# Reading a nanobody interface with a DUF1905 protein

The starting design is a nanobody (VHH) modelled against a DUF1905 domain-containing protein from the Terrabacteria group.

Starting design: QVQLVESGGGLVQPGRSLRLSCAASGYTEPILYAAWYRQAPGKQRELVASITIFGSTNYADSVKGRFTISRDNGKNTVYLQMNSLKPEDTAVYYCNVGVGEYWGQGTQVTVSS

Target: MHIVFDGEIIFWRGPAPWYFVTVPEVESREIKAISNVVTYGWGVIPVRVRIGDTEWKTSLFPKDDRYLVPIKADIRKAEQLEEGDEVTVELEIQE

Residues are numbered sequentially along each chain, not by an antibody scheme. The binder's CDR1 (E29, P30, L32, Y33) and CDR2 (T52, I53, F54) lie across an aromatic target surface formed by W12, W18, F20 and F61. Binder residues L47, S50 and N58 gather around W42 in a target loop, while V99 in CDR3 meets target Y40.

Every structure and outcome here is predicted, and none comes from a binding measurement. Each trial modifies the current lead, meaning the best design so far, and is compared with it.

## 1. E29M/F54E

Binder E29 forms a salt bridge with target R76, and F54 nestles among target W12, F20, F61, K63 and L68. What does E29M/F54E do?

The pair is computed to be strongly unfavorable. No reliable bound arrangement emerges. Removing a salt bridge and putting a charge among aromatic rings could both be costly, but their effects cannot be separated.

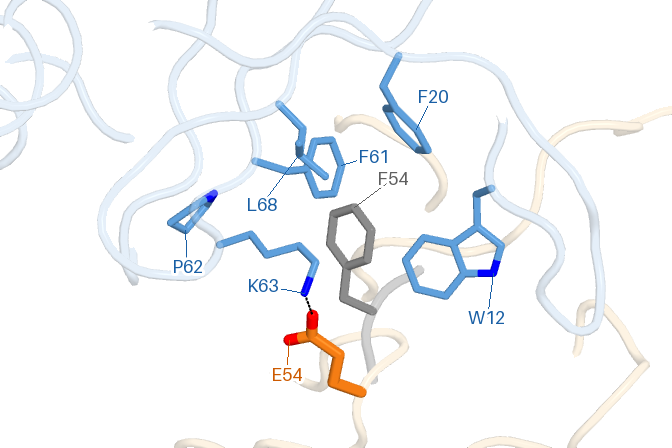
F54E is shown near target W12, F20, F61 and L68, with the old side chain gray, the new one orange and target residues blue. In every panel, a dashed line is a polar contact in that particular model; the text counts only contacts that most of the models share.

## 2. T28D/Y33L

Binder T28 has no stable target partner, whereas Y33 rests against target V44 and F61. How does T28D/Y33L fare?

The computed effect is about neutral, so the starting design stays. L33 keeps target F61 but loses V44, and binder I53 picks up target W12. Leucine may supply enough of the ring's hydrophobic packing.

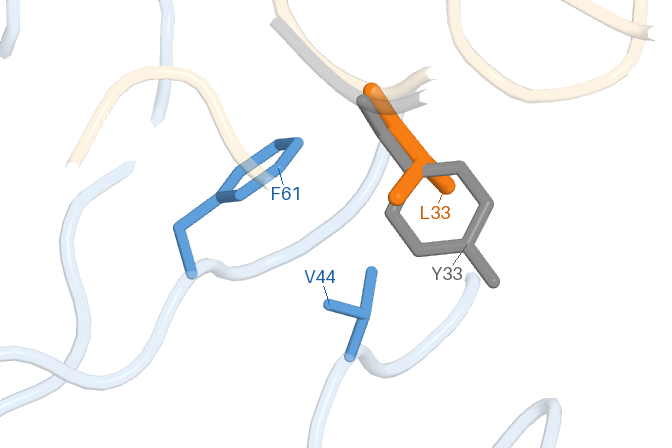
Y33L is shown beside target V44 and F61.

## 3. S50Y/I53Y

Binder S50 touches target W42, and I53 touches target A16 and W18. What happens when both become tyrosine?

This combination is computed to be unfavorable. Y50 still meets W42, while Y53 trades target W18 for W12 and F20 and hydrogen-bonds to the A16 backbone. Binder E29 loses its links to target A73 and R76, suggesting that the added bulk shifts the binder.

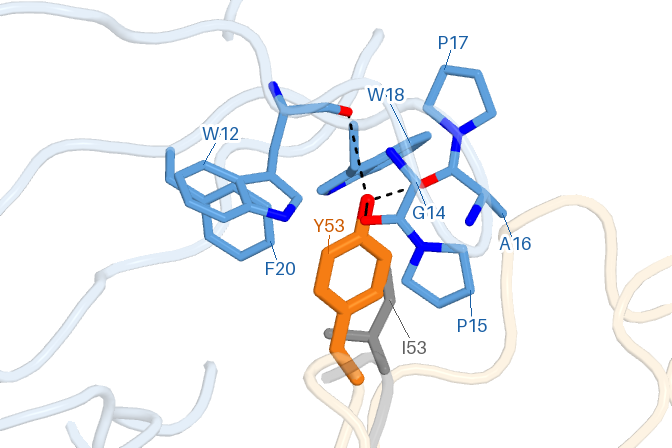
I53Y is shown with target W12, A16, W18 and F20.

## 4. F54L

The ring of binder F54 contacts target W12, F20, F61, K63 and L68. What follows from F54L?

Little changes in the computed outcome, and F54 is retained. Leucine reaches the same target residues, so hydrophobic filling may matter more than aromaticity. Binder E29 loses its salt bridge here without an evident net cost.

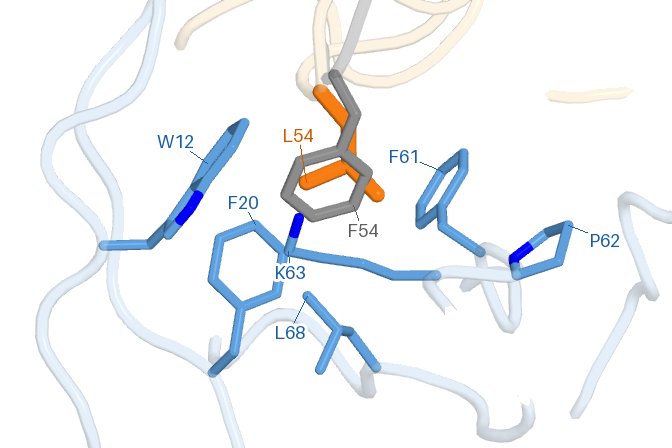
F54L is shown among target W12, F20, F61, K63 and L68.

## 5. P30V

Binder P30 lies against target A16, P17 and W18. How does valine compare?

P30V is computed to be unfavorable. Valine keeps only W18, and neighboring binder E29 loses contact with target W18 and A73. Proline's rigid ring probably helps shape CDR1 for this surface.

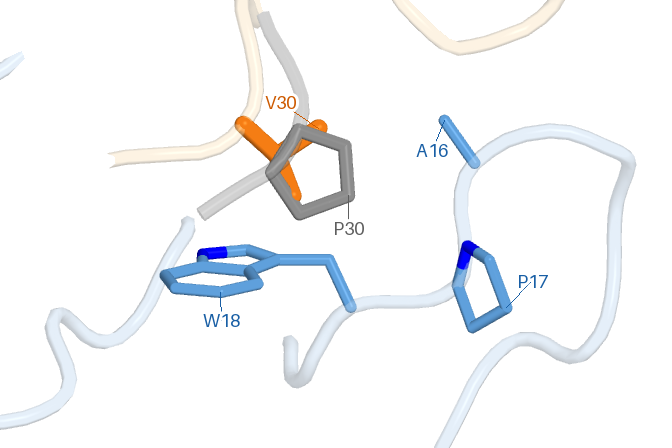
P30V is shown beside target A16, P17 and W18.

## 6. L32M/Y59T

Binder L32 sits among target W18, F20, F61 and P70, while Y59 only grazes target W42. What is the effect of L32M/Y59T?

Together, the substitutions are computed to be unfavorable. Both positions keep their partners, so the contacts offer little explanation. Methionine's flexibility might carry a cost, but Y59T could equally be responsible.

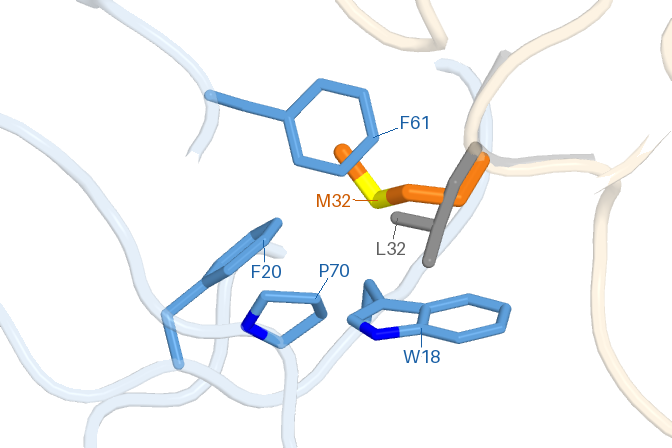
L32M is shown among target W18, F20, F61 and P70.

## 7. T52S/V99L

Binder T52 meets target F61, and V99 meets target Y40. Where does T52S/V99L leave the design?

The computed result is unfavorable. S52 has no lasting target contact, and L99 moves from Y40 to target S59. Lost packing against either aromatic ring could account for this.

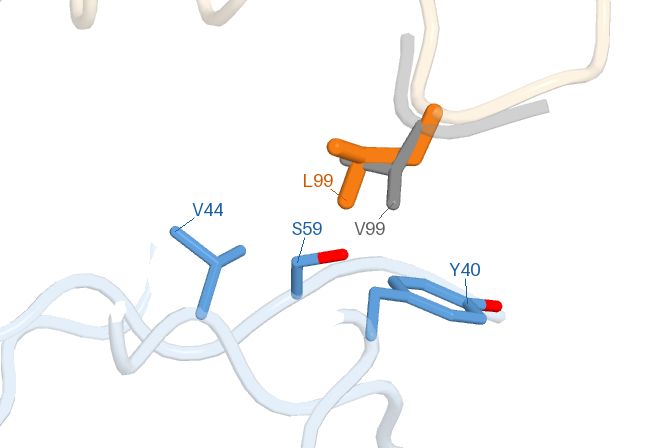
V99L is shown with target Y40, V44 and S59.

## 8. T28D

Binder T28 makes no consistent contact with the target. What does T28D do alone?

It is computed to be roughly neutral and is not kept. Aspartate likewise finds no partner, which probably explains the tolerance, although binder I53 again gains target W12.

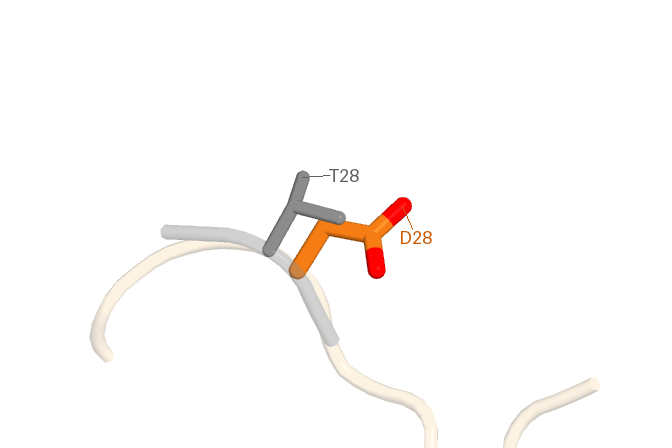
T28D is shown with no target residue close enough to draw.

## 9. N58L

Binder N58 leans on target W42. Does replacing its amide with leucine make a difference?

The computed outcome is essentially unchanged, and the starting design remains the current lead. L58 also touches W42, suggesting that this contact does not need a polar group.

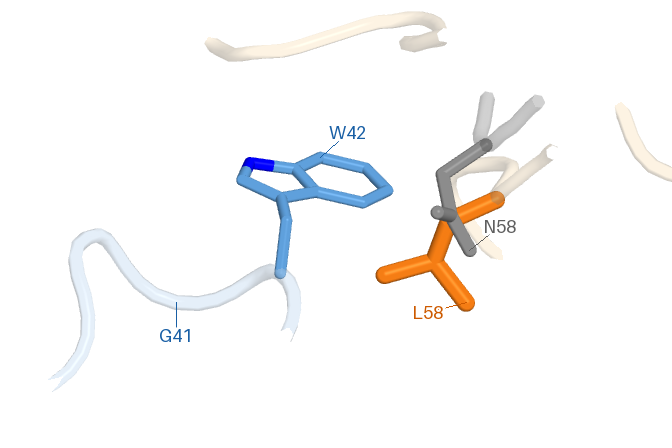
N58L is shown beside target G41 and W42.

## 10. G98E/V99R

In CDR3, G98 has no regular target partner, and V99 touches target Y40. What comes of introducing opposite charges with G98E/V99R?

The pair is computed to be favorable, and this design becomes the current lead. R99 keeps Y40 and adds target P46, binder Y33 also gains Y40, and E98 has no stable contact at this stage. Arginine's reach may extend the interface, though neither substitution is tested alone.

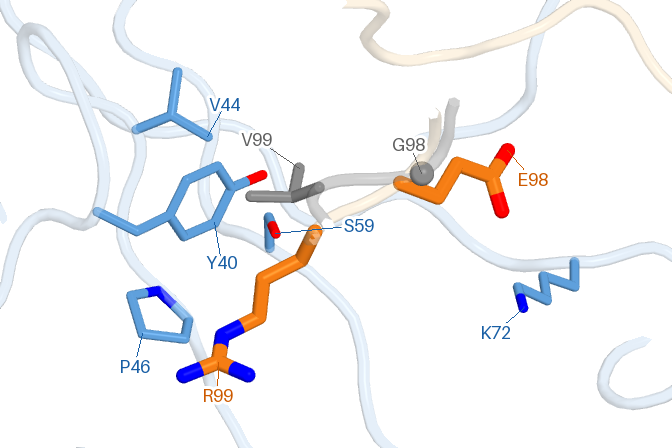
G98E/V99R is shown with target Y40, V44, P46 and S59.

## 11. L32Y

Binder L32 is surrounded by target W18, F20, F61 and P70. How does tyrosine fare among these rings?

L32Y is computed to be strongly unfavorable. Y32 loses F20 and reaches target K72. Binder E29 loses its salt bridge, and P30 loses the backbone hydrogen bond it makes to target W18 in the current lead. The site seems too tight for tyrosine.

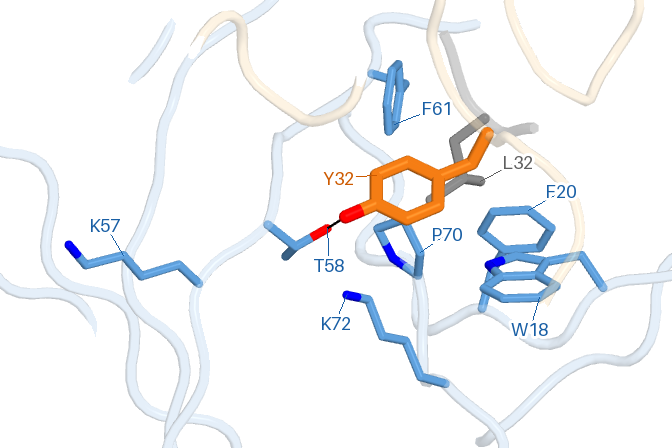
L32Y is shown with target W18, F20, F61, P70 and K72.

## 12. S50Y

The small side chain of binder S50 adjoins target W42. What does S50Y do by itself?

Alone, it is computed to be unfavorable. Y50 contacts W42 and hydrogen-bonds to its backbone, while binder R99 gains target T58. These additions do not explain the result, but crowding would fit both this and trial 3.

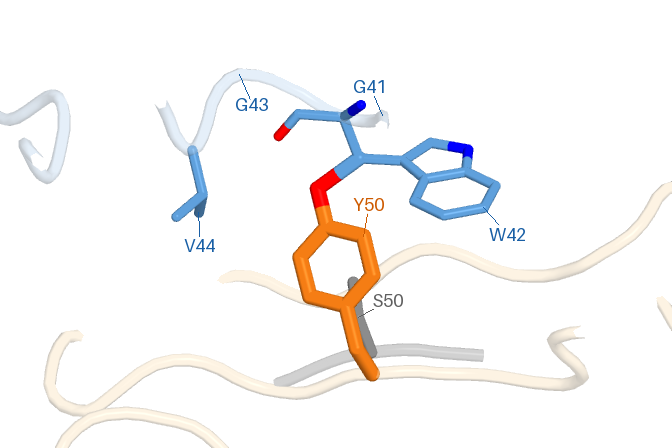
S50Y is shown beside target G41, W42, G43 and V44.

## 13. E29F

Binder E29 touches target W18 and K72, hydrogen-bonds to the A73 backbone and pairs with R76. What if it becomes phenylalanine?

The substitution is computed to be unfavorable. F29 keeps W18 and K72 but can make neither polar interaction, and binder P30 loses its hydrogen bond. Glutamate's polar contacts probably help seat CDR1.

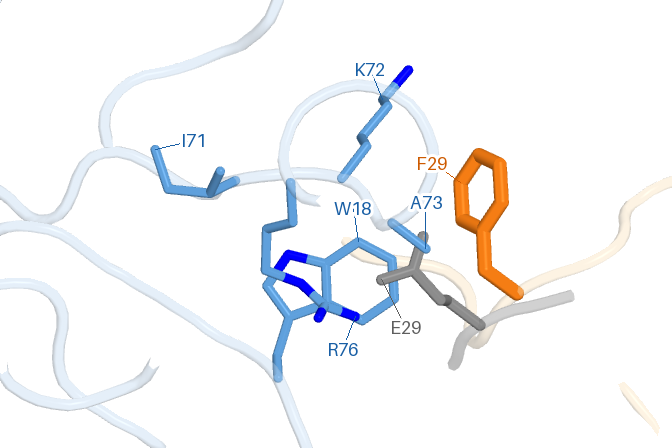
E29F is shown with target W18, K72, A73 and R76.

## 14. Y33Q/T52V

Binder Y33 spans target Y40, V44 and F61, and T52 also touches F61. How does Y33Q/T52V compare?

An unfavorable effect is computed. Q33 loses V44 but hydrogen-bonds to target S59, while V52 adds V44. Glutamine may cover this hydrophobic patch poorly, although losing threonine's hydroxyl could also matter.

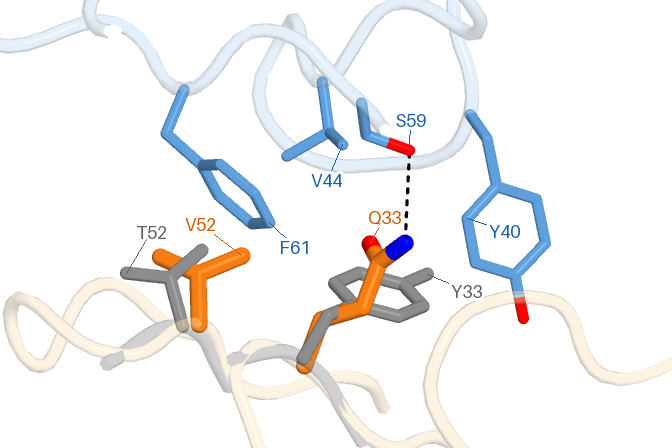
Y33Q/T52V is shown with target Y40, V44, S59 and F61.

## 15. P30I/L32I

Binder P30 contacts target A16 and W18, and L32 contacts target W18, F20, F61 and P70. What does isoleucine at both positions do?

P30I/L32I is computed to be unfavorable. I32 keeps the same partners, but I30 loses both packing and the backbone hydrogen bond with W18. This fits a shaping role for proline without ruling out a cost from L32I.

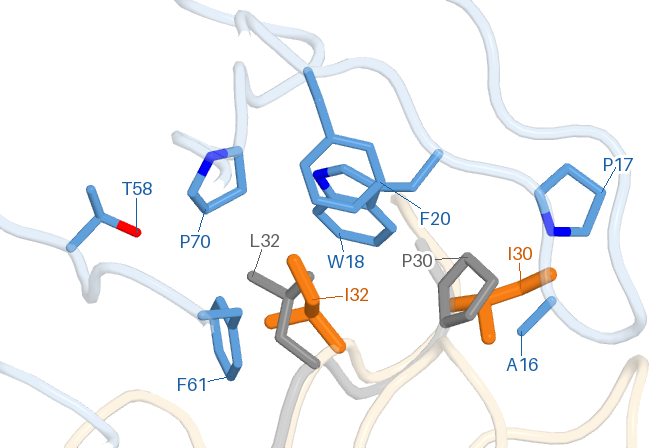
P30I/L32I is shown with target A16, W18, F20, F61 and P70.

## 16. N58Y

Binder N58 borders target W42. What happens with an aromatic ring in its place?

For N58Y, the computed effect is unfavorable. Y58 still meets W42, and binder R99 gains target K57 and T58, so the contacts give no clear cause. Since leucine is tolerated in trial 9, tyrosine may be too bulky.

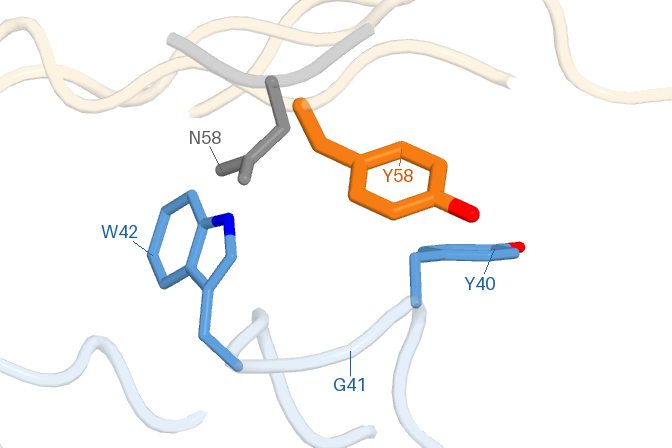
N58Y is shown beside target Y40, G41 and W42.

## 17. A34E

Binder A34, in CDR1, has no persistent target contact. What does A34E bring?

It is computed to be favorable and joins G98E/V99R in the current lead. E34 has no stable target partner either. Binder R99 leaves target Y40, hydrogen-bonds to the T58 backbone and lies against the similarly charged K57. The benefit may be indirect, but similar R99 contacts appear in unfavorable trials, so its cause remains unclear.

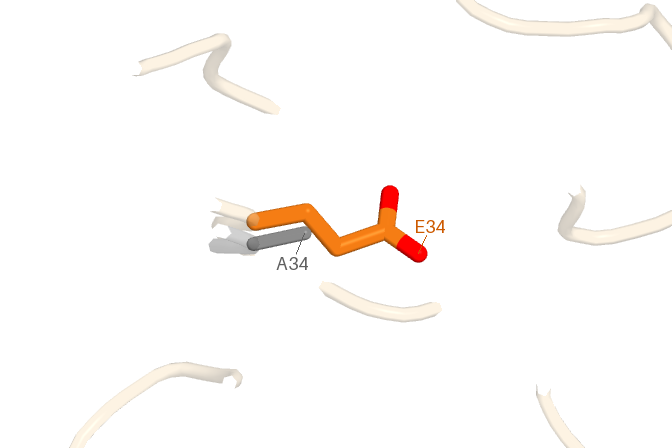
A34E is shown with no target residue near enough to draw.

## 18. Y33I/I53V

Binder Y33 covers target Y40, V44 and F61, while I53 reaches target W12, A16 and W18. How do the smaller side chains of Y33I/I53V fare?

They are computed to be strongly unfavorable. I33 loses Y40, and V53 loses both tryptophans. Reduced packing on the target's aromatic rings is the likely cause, though either substitution could dominate.

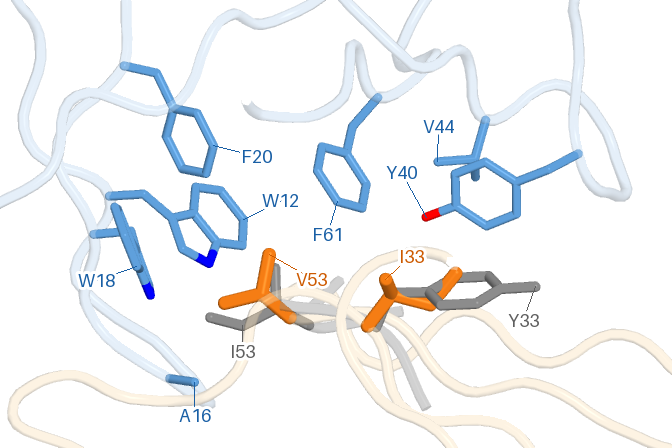
Y33I/I53V is shown with target W12, A16, W18, Y40, V44 and F61.

## The resulting design

The best design carries A34E/G98E/V99R. It is computed to be far more favorable than the start, with moderate confidence in the predicted interface.

Final design: QVQLVESGGGLVQPGRSLRLSCAASGYTEPILYEAWYRQAPGKQRELVASITIFGSTNYADSVKGRFTISRDNGKNTVYLQMNSLKPEDTAVYYCNVERGEYWGQGTQVTVSS

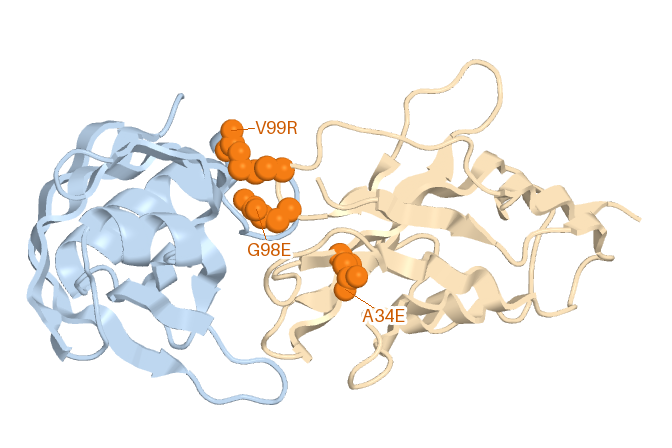
The final complex is shown with the target pale blue, the binder pale orange and the side chains of A34E/G98E/V99R as orange spheres.

## What this target wants from a binder

The predictions favor closely fitting hydrophobic side chains over the target's aromatic surface: proline at binder position 30, leucine at 32, tyrosine or possibly leucine at 33, isoleucine at 53, and phenylalanine or leucine at 54. Binder T52 adds packing against target F61, and E29 supplies polar links to target A73 and R76.

They also favor glutamate at binder position 34 and the E98/R99 pair. In the final model, E98 hydrogen-bonds to target S59 and touches F61, while R99 lies along target P46, K57 and T58.

The predictions argue against tyrosine at binder positions 32, 50 or 58, replacing P30, making position 29 hydrophobic, or shrinking 33 and 53 together. A charge at 54 is also suspect, though it is tested only in a pair.